Nanobody design against a Streptomyces STAS domain-containing protein

The target is a STAS domain-containing protein from Streptomyces, possibly just one domain of it.

Target sequence: MLLVVRGHADQAAMDVLSDVIWQHTAGYRPTVLVDLRDVESIDRRALDPLLHAALRLYTSGGNIGLIAPSEPVRDVVARTGTAPLLPAYDDADCALKDLAERSPAHRR

Starting nanobody (VHH): QVQLVESGGGLVQPGRSLRLSCAASGYLSENEIVAWYRQAPGKQRELVASIYRETLTSYADSVKGRFTISRDNGKNTVYLQMNSLKPEDTAVYYCNVGSSDYWGQGTQVTVSS

This is the structural model for those sequences.
């Protein structure tokens, strides 16, 4: 699944994104990619809904990655120390390769 | 690299409670995911609960509403409160940090009449 966010990312917009992730990841070990290249600004707490989704994916054997996060997004990730839940990649191919190697311990 | 010690297991009757502890021997960053797993004999290890920092938690469907994972801020300890225990909760419980290959020794939980 590839999701794209553009413009200003506030907590409400990211809550909608998290709901979309939940509604469309009914299956075994989903991989979710979130393209944040075109995020022009982001609120301090806007990543919180995505962090909740990331932890749920981790617990279910799924994976999540950020694609080309813009500078405002990278700044929030650095300040909050959330990179372990939200690894970043230059493109989707890099993300898919690396996330396949990072399986949780309960993966078959 | 962090070494983990699980404790708090035992033999209990159905409907009772146990509290498991996962103590880390070194510094445990608040930015690490800590998770409880369990493995019953002849079955695959399954993820039970996970926590990121103090407040971000997730649970397997089979334990939601009965189990609570928590982490003491500033301490190297993560807990699993297990309420309303059932025979199907019988397993060796393991603690793990991140997706690391380093596992605790496990603690046996047996729920039987």
């Amino acid at each position: 699944m590839l999701l794209v966010v553009r413009g200003h990312a506030d907590q409400a917009a990211m809550d909608v994104l998290s709901d979309v992730i939940w509604q469309h990841t009914a299956g075994y070990r989903p991989t979710v990619l979130v393209d944040l290249r075109d995020v022009e600004s982001i609120d301090r707490r806007a990543l919180d809904p995505l962090l909740h989704a990331a932890l749920r994916l981790y617990t279910s054997g799924g994976n999540i990655g950020l694609i080309a996060p813009s500078e405002p997004v990278r700044d929030v990730v650095a300040r909050t120390g959330t990179a372990p839940l939200l690894p970043a990649y230059d493109d989707a191919d890099c993300a898919l390769k690396d996330l396949a190697e990072r399986s949780p311990a309960h993966r078959r | 690299q962090v070494q983990l010690v699980e404790s708090g297991g035992g033999l209990v009757q159905p409907g009772r409670s146990l509290r498991l502890s996962c103590a880390a021997s070194g510094y445990l960053s608040e930015n690490e995911i800590v998770a409880w797993y369990r493995q019953a004999p002849g079955k695959q290890r399954e993820l039970v609960a996970s926590i990121y920092r103090e407040t971000l938690t997730s649970y397997a469907d089979s334990v939601k509403g009965r189990f609570t994972i928590s982490r003491d801020n500033g301490k190297n300890t993560v807990y699993l409160q297990m309420n309303s225990l059932k025979p199907e909760d019988t397993a060796v419980y393991y603690c793990n940090v991140g997706s690391s290959d380093y596992w605790g020794q496990g603690t046996q939980v047996t729920v039987s009449s």

All structures and binding outcomes here are computed, with no measured affinities behind them. Numbering is sequential along each chain rather than by an antibody scheme.

The starting nanobody sits against a largely helical face. In CDR1, its I33 rests on target Y58 and L85, and its N31 on target G81. In CDR2, its L56 lies against target L51, H52 and L55, its S50 and S58 hydrogen-bond to target T59, and its Y52 and R53 bond to the backbone of target G81 and T80, respectively. Framework L47 touches target T59, and the backbone of CDR3's G98 bonds to target Y58. Each round makes its swaps in the working design, the best so far, and is compared with it.

Round 1. Variant I33D with L56S behaves as a compromised binder in the prediction. Binder I33 in CDR1 and L56 in CDR2 both cover hydrophobic target surface, and the variant cannot be placed reliably. Short polar side chains probably cover it poorly, though neither swap is tested alone.

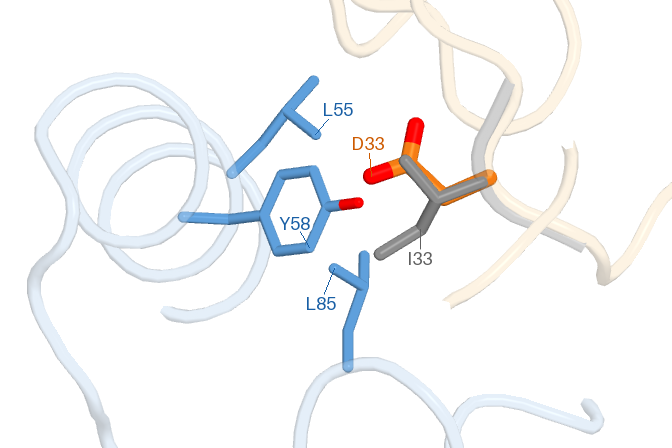
I33D near target L55, Y58 and L85, with the variant laid onto the earlier pose (old side chain gray, new one orange, target residues blue). The close-ups each come from a single predicted structure, whose polar contacts are dashed; the text goes by what most predictions agree on, which may be fewer bonds.

Round 2. If I51V and S58D are made in CDR2, the binder is predicted to bind better. Binder position 51 goes from grazing target L55 to no steady contact. D58 trades serine's hydrogen bond to target T59 for a salt bridge with target R56, a plausible source of the gain. The pose also shifts: binder R53 now bonds to the target G81 backbone, while binder S50 and Y52 lose their hydrogen bonds. Both swaps are carried forward.

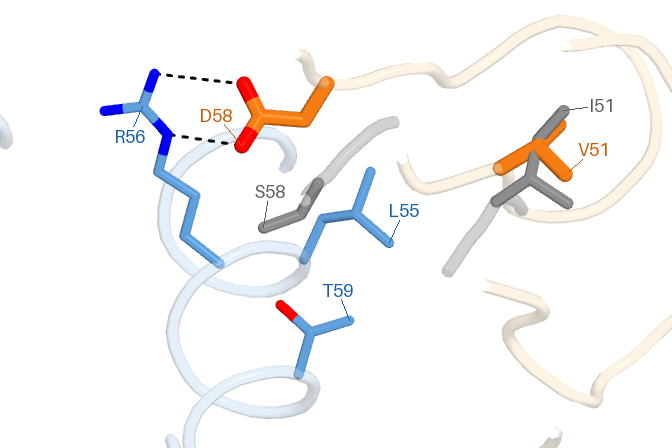
S58D and I51V, with target L55, R56 and T59.

Round 3. Here's the takeaway for I33L: predicted binding deteriorates sharply. The CDR1 isoleucine lies against target L55, Y58 and L85, but leucine yields no dependable pose. The two are equal in size and similarly hydrophobic, so shape may matter, though the contacts do not show how.

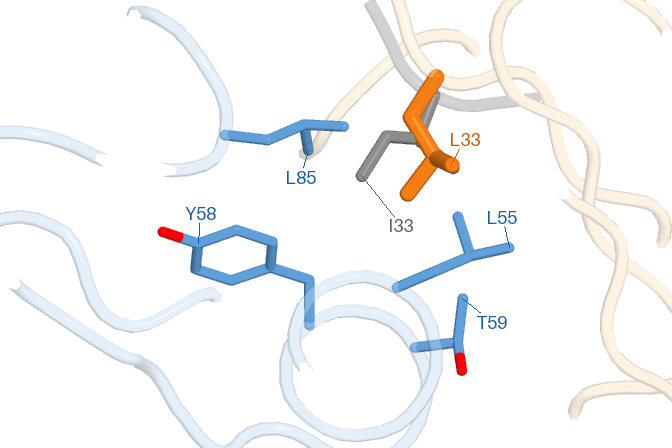
I33L, with target L55, Y58, T59 and L85.

Round 4. Applied to the working design, S50R with S99G strongly disfavors binding in the model. Binder S50 in CDR2 touches target L55, and S99 in CDR3 bonds to the target Y58 backbone. The variant finds no settled placement. Arginine may be too bulky there, or repelled by target R56, and glycine removes the bonding hydroxyl.

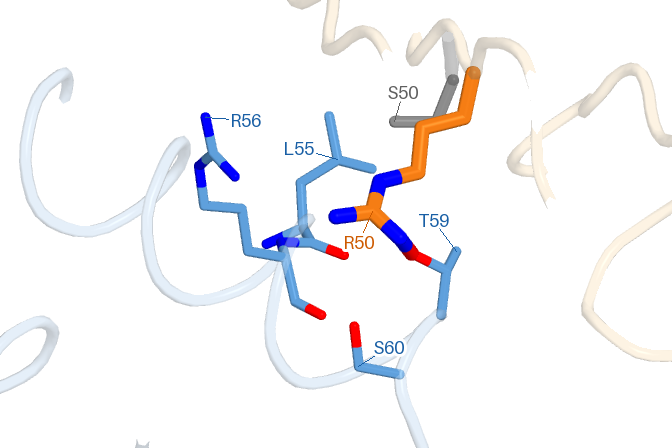
S50R, with target L55, R56, T59 and S60.

Round 5. Swap in S50D and Y52D and the nanobody ends up a much weaker predicted binder. These CDR2 positions face target L55 and L85, respectively, and the variant's pose is unresolved. Burying carboxylates against leucines probably costs them their water without offering a charged partner.

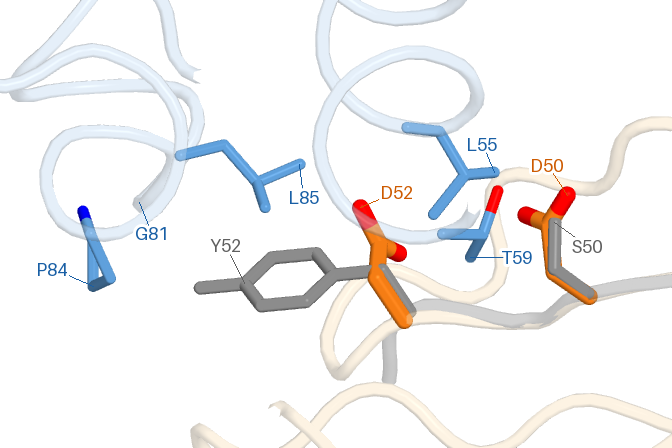
Y52D and S50D near target L55, T59, G81, P84 and L85, with the variant laid onto the earlier pose.

Round 6. With R53W installed, the nanobody is expected to prove an inferior binder. The CDR2 arginine hydrogen-bonds to the backbone of target G81, in a loop, whereas tryptophan only leans on that residue. Exposed backbone seems better served by a flexible donor than by a large ring.

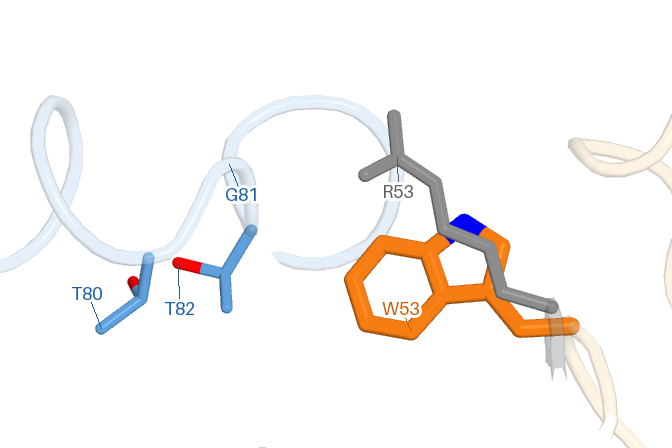
R53W, with target T80, G81 and T82.

Round 7. Variant Y52F with S99F behaves as an improved binder in the model. In CDR2, F52 keeps tyrosine's contact with target L85 and adds P84. In CDR3, F99 gives up serine's backbone bond to lie against target Y58 and P84. The nonpolar rings likely bury this hydrophobic patch more fully, although their shares cannot be separated. Both swaps join the working design.

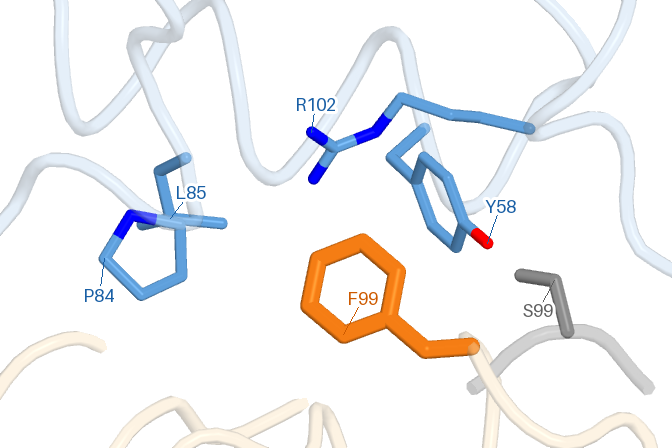
S99F, with target Y58, P84, L85 and R102, and the old binder laid onto the new pose.

Round 8. If L56I and Y59F are made in CDR2, the binder is expected to bind worse. I56 meets the same target L51, H52 and L55 as leucine, and binder position 59 only brushes target R56 either way. These contacts do not explain the drop. It may reflect changes nearby, where binder F52 moves from target P84 to T82 and binder R53 loses its bond to target G81.

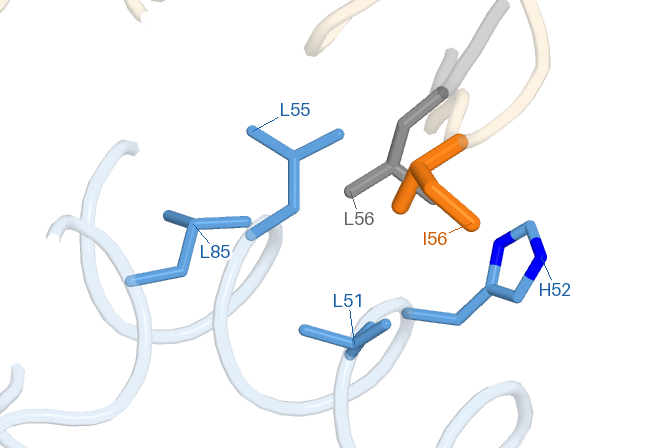
L56I, with target L51, H52, L55 and L85.

Round 9. The takeaway for L56V with G98I is that modelled binding deteriorates. In CDR2, the shorter V56 keeps target L51 and L55 but exchanges H52 for L85. In CDR3, G98 skims target P104 and R107, while I98 settles on target T59. Either a poorer fit at 56 or new bulk in CDR3 could be responsible.

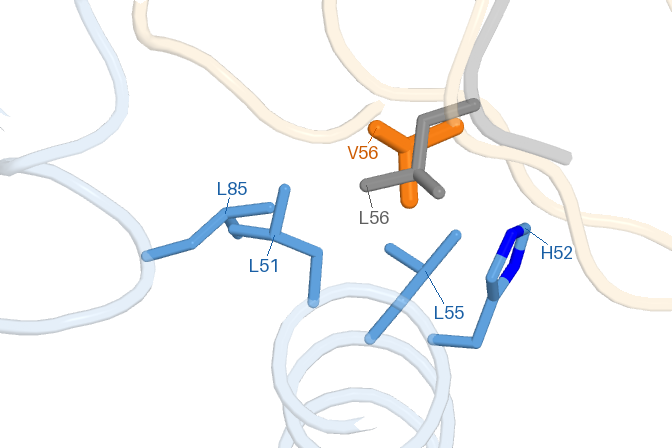
L56V, with target L51, H52, L55 and L85.

Round 10. Applied to the working design, R53F is predicted to disfavor binding. Phenylalanine cannot replace the CDR2 arginine's bond to target G81 and makes no lasting contact. Binder N31 and F52 also leave target P84, and binder I33 leaves target L85. Together with round 6, this suggests that arginine helps hold this edge in place.

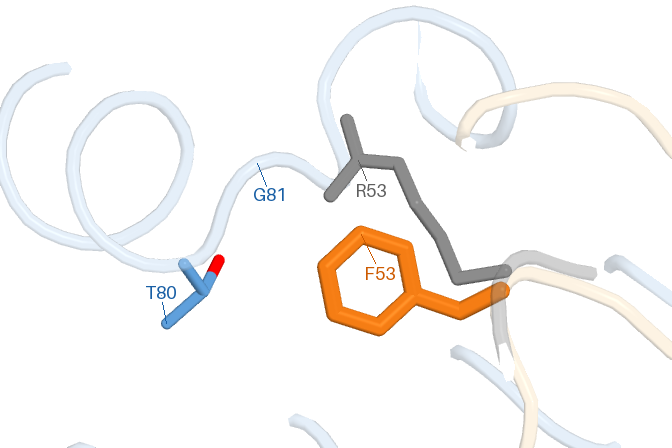
R53F, with target T80 and G81.

Round 11. Swap in G98N and F99Y, both in CDR3, and the nanobody is predicted to bind about like the working design. N98 stays as peripheral as glycine, near target P104 and R107. Y99 leaves target Y58 and P84 for T59, S60, G61 and P104, so the ring may have found a comparable resting place. Neither swap is kept.

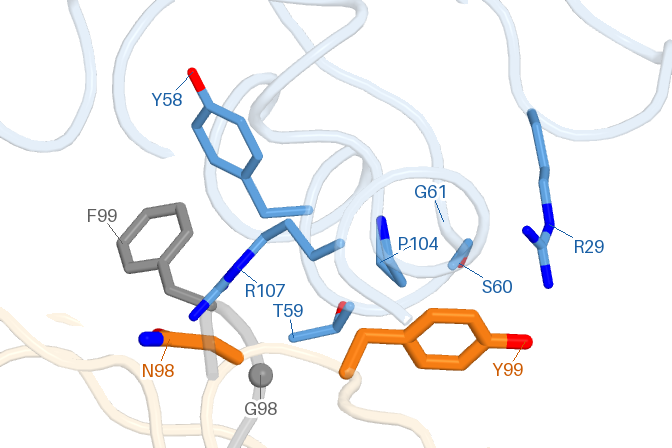
F99Y and G98N, with target Y58, T59, S60, G61, P104 and R107, and the old binder laid onto the new pose.

Round 12. With I33V installed, the nanobody proves an inferior binder in the model. Valine keeps this CDR1 position's contacts with target L55 and Y58 but no longer reaches L85. The smaller side chain probably leaves the site underfilled.

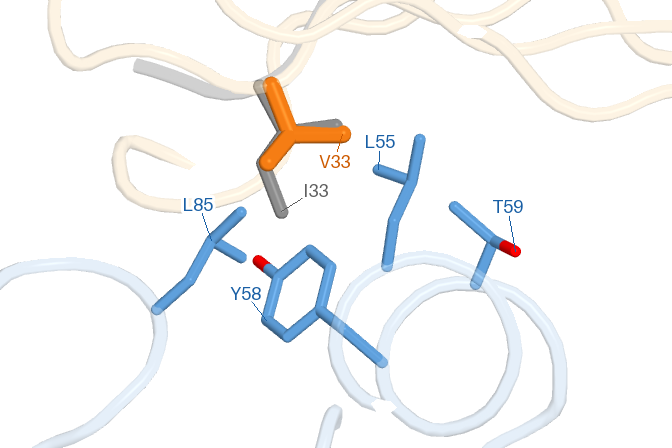
I33V, with target L55, Y58, T59 and L85.

Round 13. Variant I33Y behaves as an improved binder by prediction. Tyrosine keeps target L55 and Y58 and exchanges L85 for T59. Since it gives up L85 just as valine does, that contact appears dispensable when a broad ring covers the helix instead. Y33 is carried forward in CDR1.

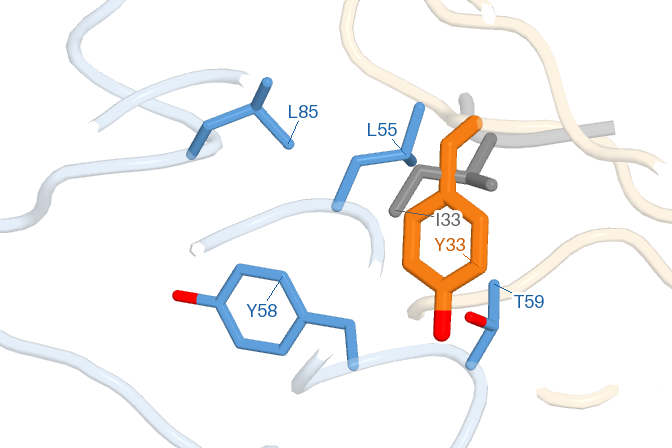
I33Y, with target L55, Y58, T59 and L85.

Round 14. If L56F and Y59D are made in CDR2, the binder is predicted to bind worse. F56 retains target L51 and H52 and adds D48. Binder Y59 by now makes a backbone hydrogen bond to target R56, whereas D59 hardly reaches that residue. Binder S50 also loses target L55. The larger ring may displace the loop, and the added acid forms no salt bridge to compensate.

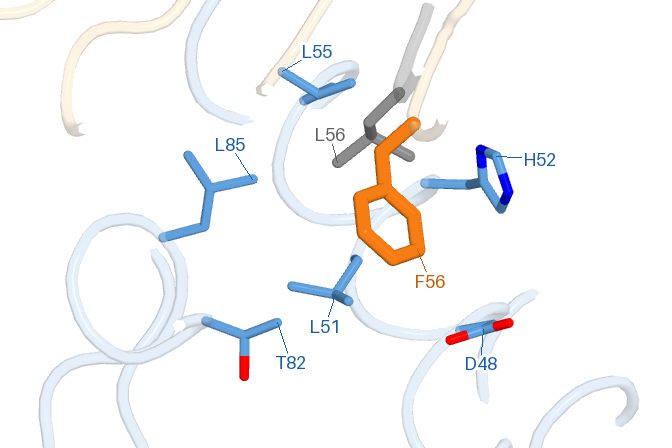
L56F, with target D48, L51, H52, L55, T82 and L85.

Round 15. For F99M, the takeaway is that computed binding deteriorates. The CDR3 phenylalanine now spans target Y58, P84 and L85, and methionine keeps Y58 and L85 but misses P84. A flat, rigid ring probably suits this surface better than a flexible chain.

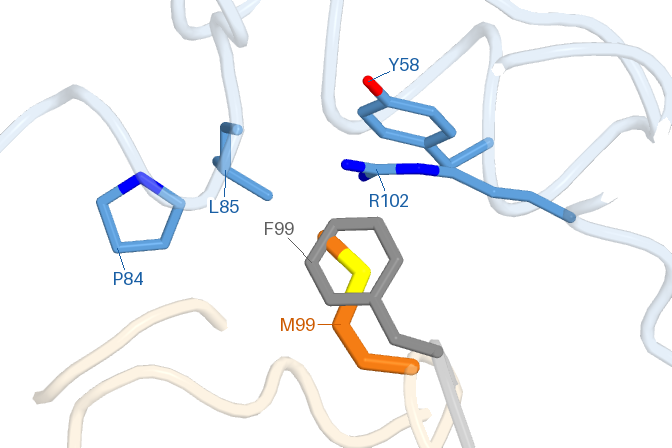
F99M, with target Y58, P84, L85 and R102.

Round 16. Applied to the working design, V51Y heavily disfavors predicted binding. Binder V51 in CDR2 only grazes target L55, yet the tyrosine variant has no trustworthy pose. This position usually points into the nanobody's core, so a large ring may distort the loop.

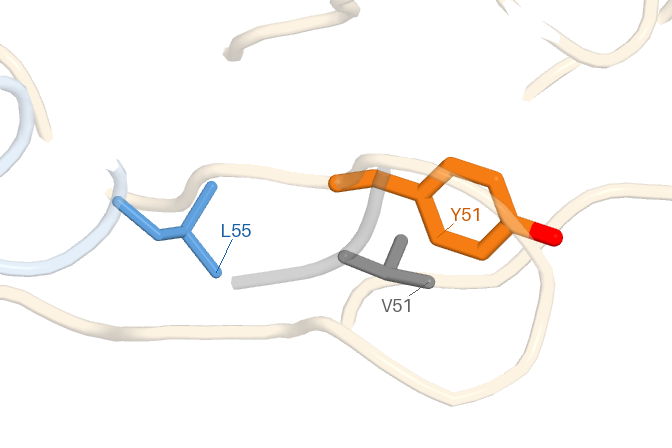
V51Y, with target L55.

Round 17. Swap Y33I and D58S back in and the nanobody ends up a far weaker binder in the model. In CDR1, I33 returns from target T59 to L85. In CDR2, S58 touches target L55 and the salt bridge to target R56 is gone. Round 13 already favors tyrosine at 33, and losing the charge pair plausibly adds to the cost.

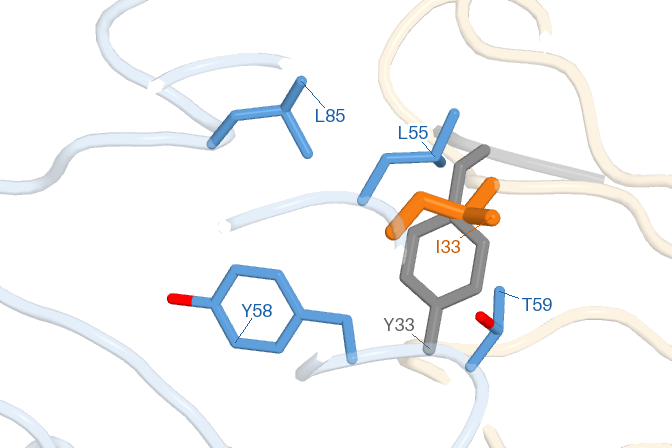
Y33I, with target L55, Y58, T59 and L85.

Round 18. With D58N and F99V installed, the nanobody is expected to prove a markedly inferior binder. No reliable placement emerges. Neutral asparagine in CDR2 cannot form the salt bridge to target R56, and valine in CDR3 is probably too small to span target Y58, P84 and L85. Either loss could contribute.

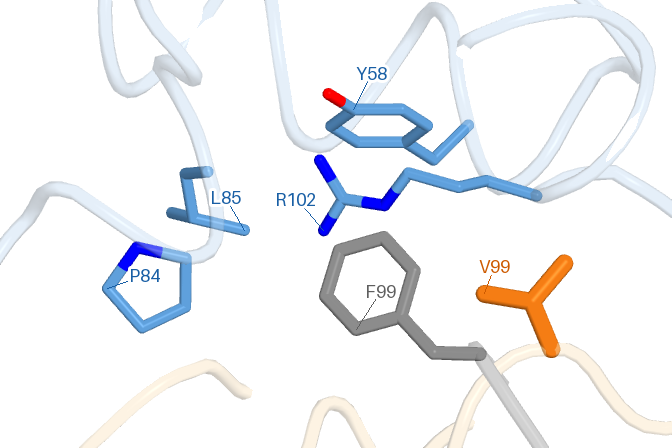
F99V near target Y58, P84, L85 and R102, with the variant laid onto the earlier pose.

The best design overall is the one from round 13, carrying I33Y, I51V, Y52F, S58D and S99F. It is predicted to bind far better than the start, with moderate confidence in the modelled interface.

Final nanobody: QVQLVESGGGLVQPGRSLRLSCAASGYLSENEYVAWYRQAPGKQRELVASVFRETLTDYADSVKGRFTISRDNGKNTVYLQMNSLKPEDTAVYYCNVGFSDYWGQGTQVTVSS

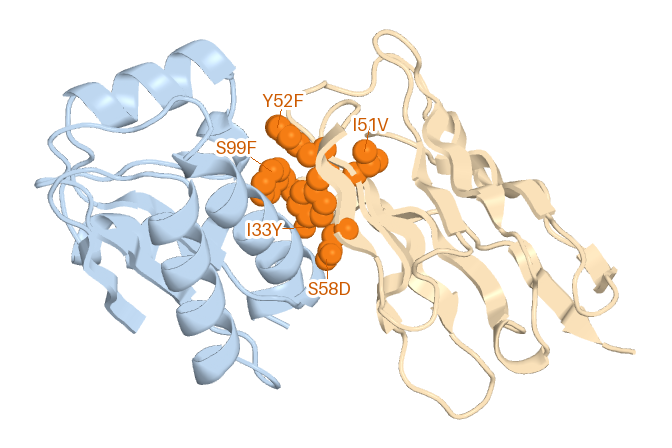
The final complex, with the target pale blue, the binder pale orange and side chains that differ from the start as orange spheres.

For this target, the predictions favor aromatic cover over the hydrophobic center. Binder Y33 lies across target L55, Y58 and T59, F52 meets target P84 and L85, and F99 spans target Y58, P84 and L85. Tyrosine at 99 also appears acceptable alongside G98N. Leucine remains the preferred residue at binder 56, against target L51 and H52, although every alternative is tested with a second swap.

Around that center, the predictions favor polar groups with a specific partner: an acid at binder 58 for target R56, and arginine at binder 53 for the target G81 backbone. The final model also pairs binder D101 with target R108 and bonds binder Y37 to the target T59 backbone, though neither position is varied.

The predictions argue against aromatics at binder 53, a large ring at 51, leucine or valine at 33, and methionine at 99. On the less direct evidence of paired swaps, they also discourage charges at 33, 50 and 52, which face the target's hydrophobic surface, and removing the acid at 58.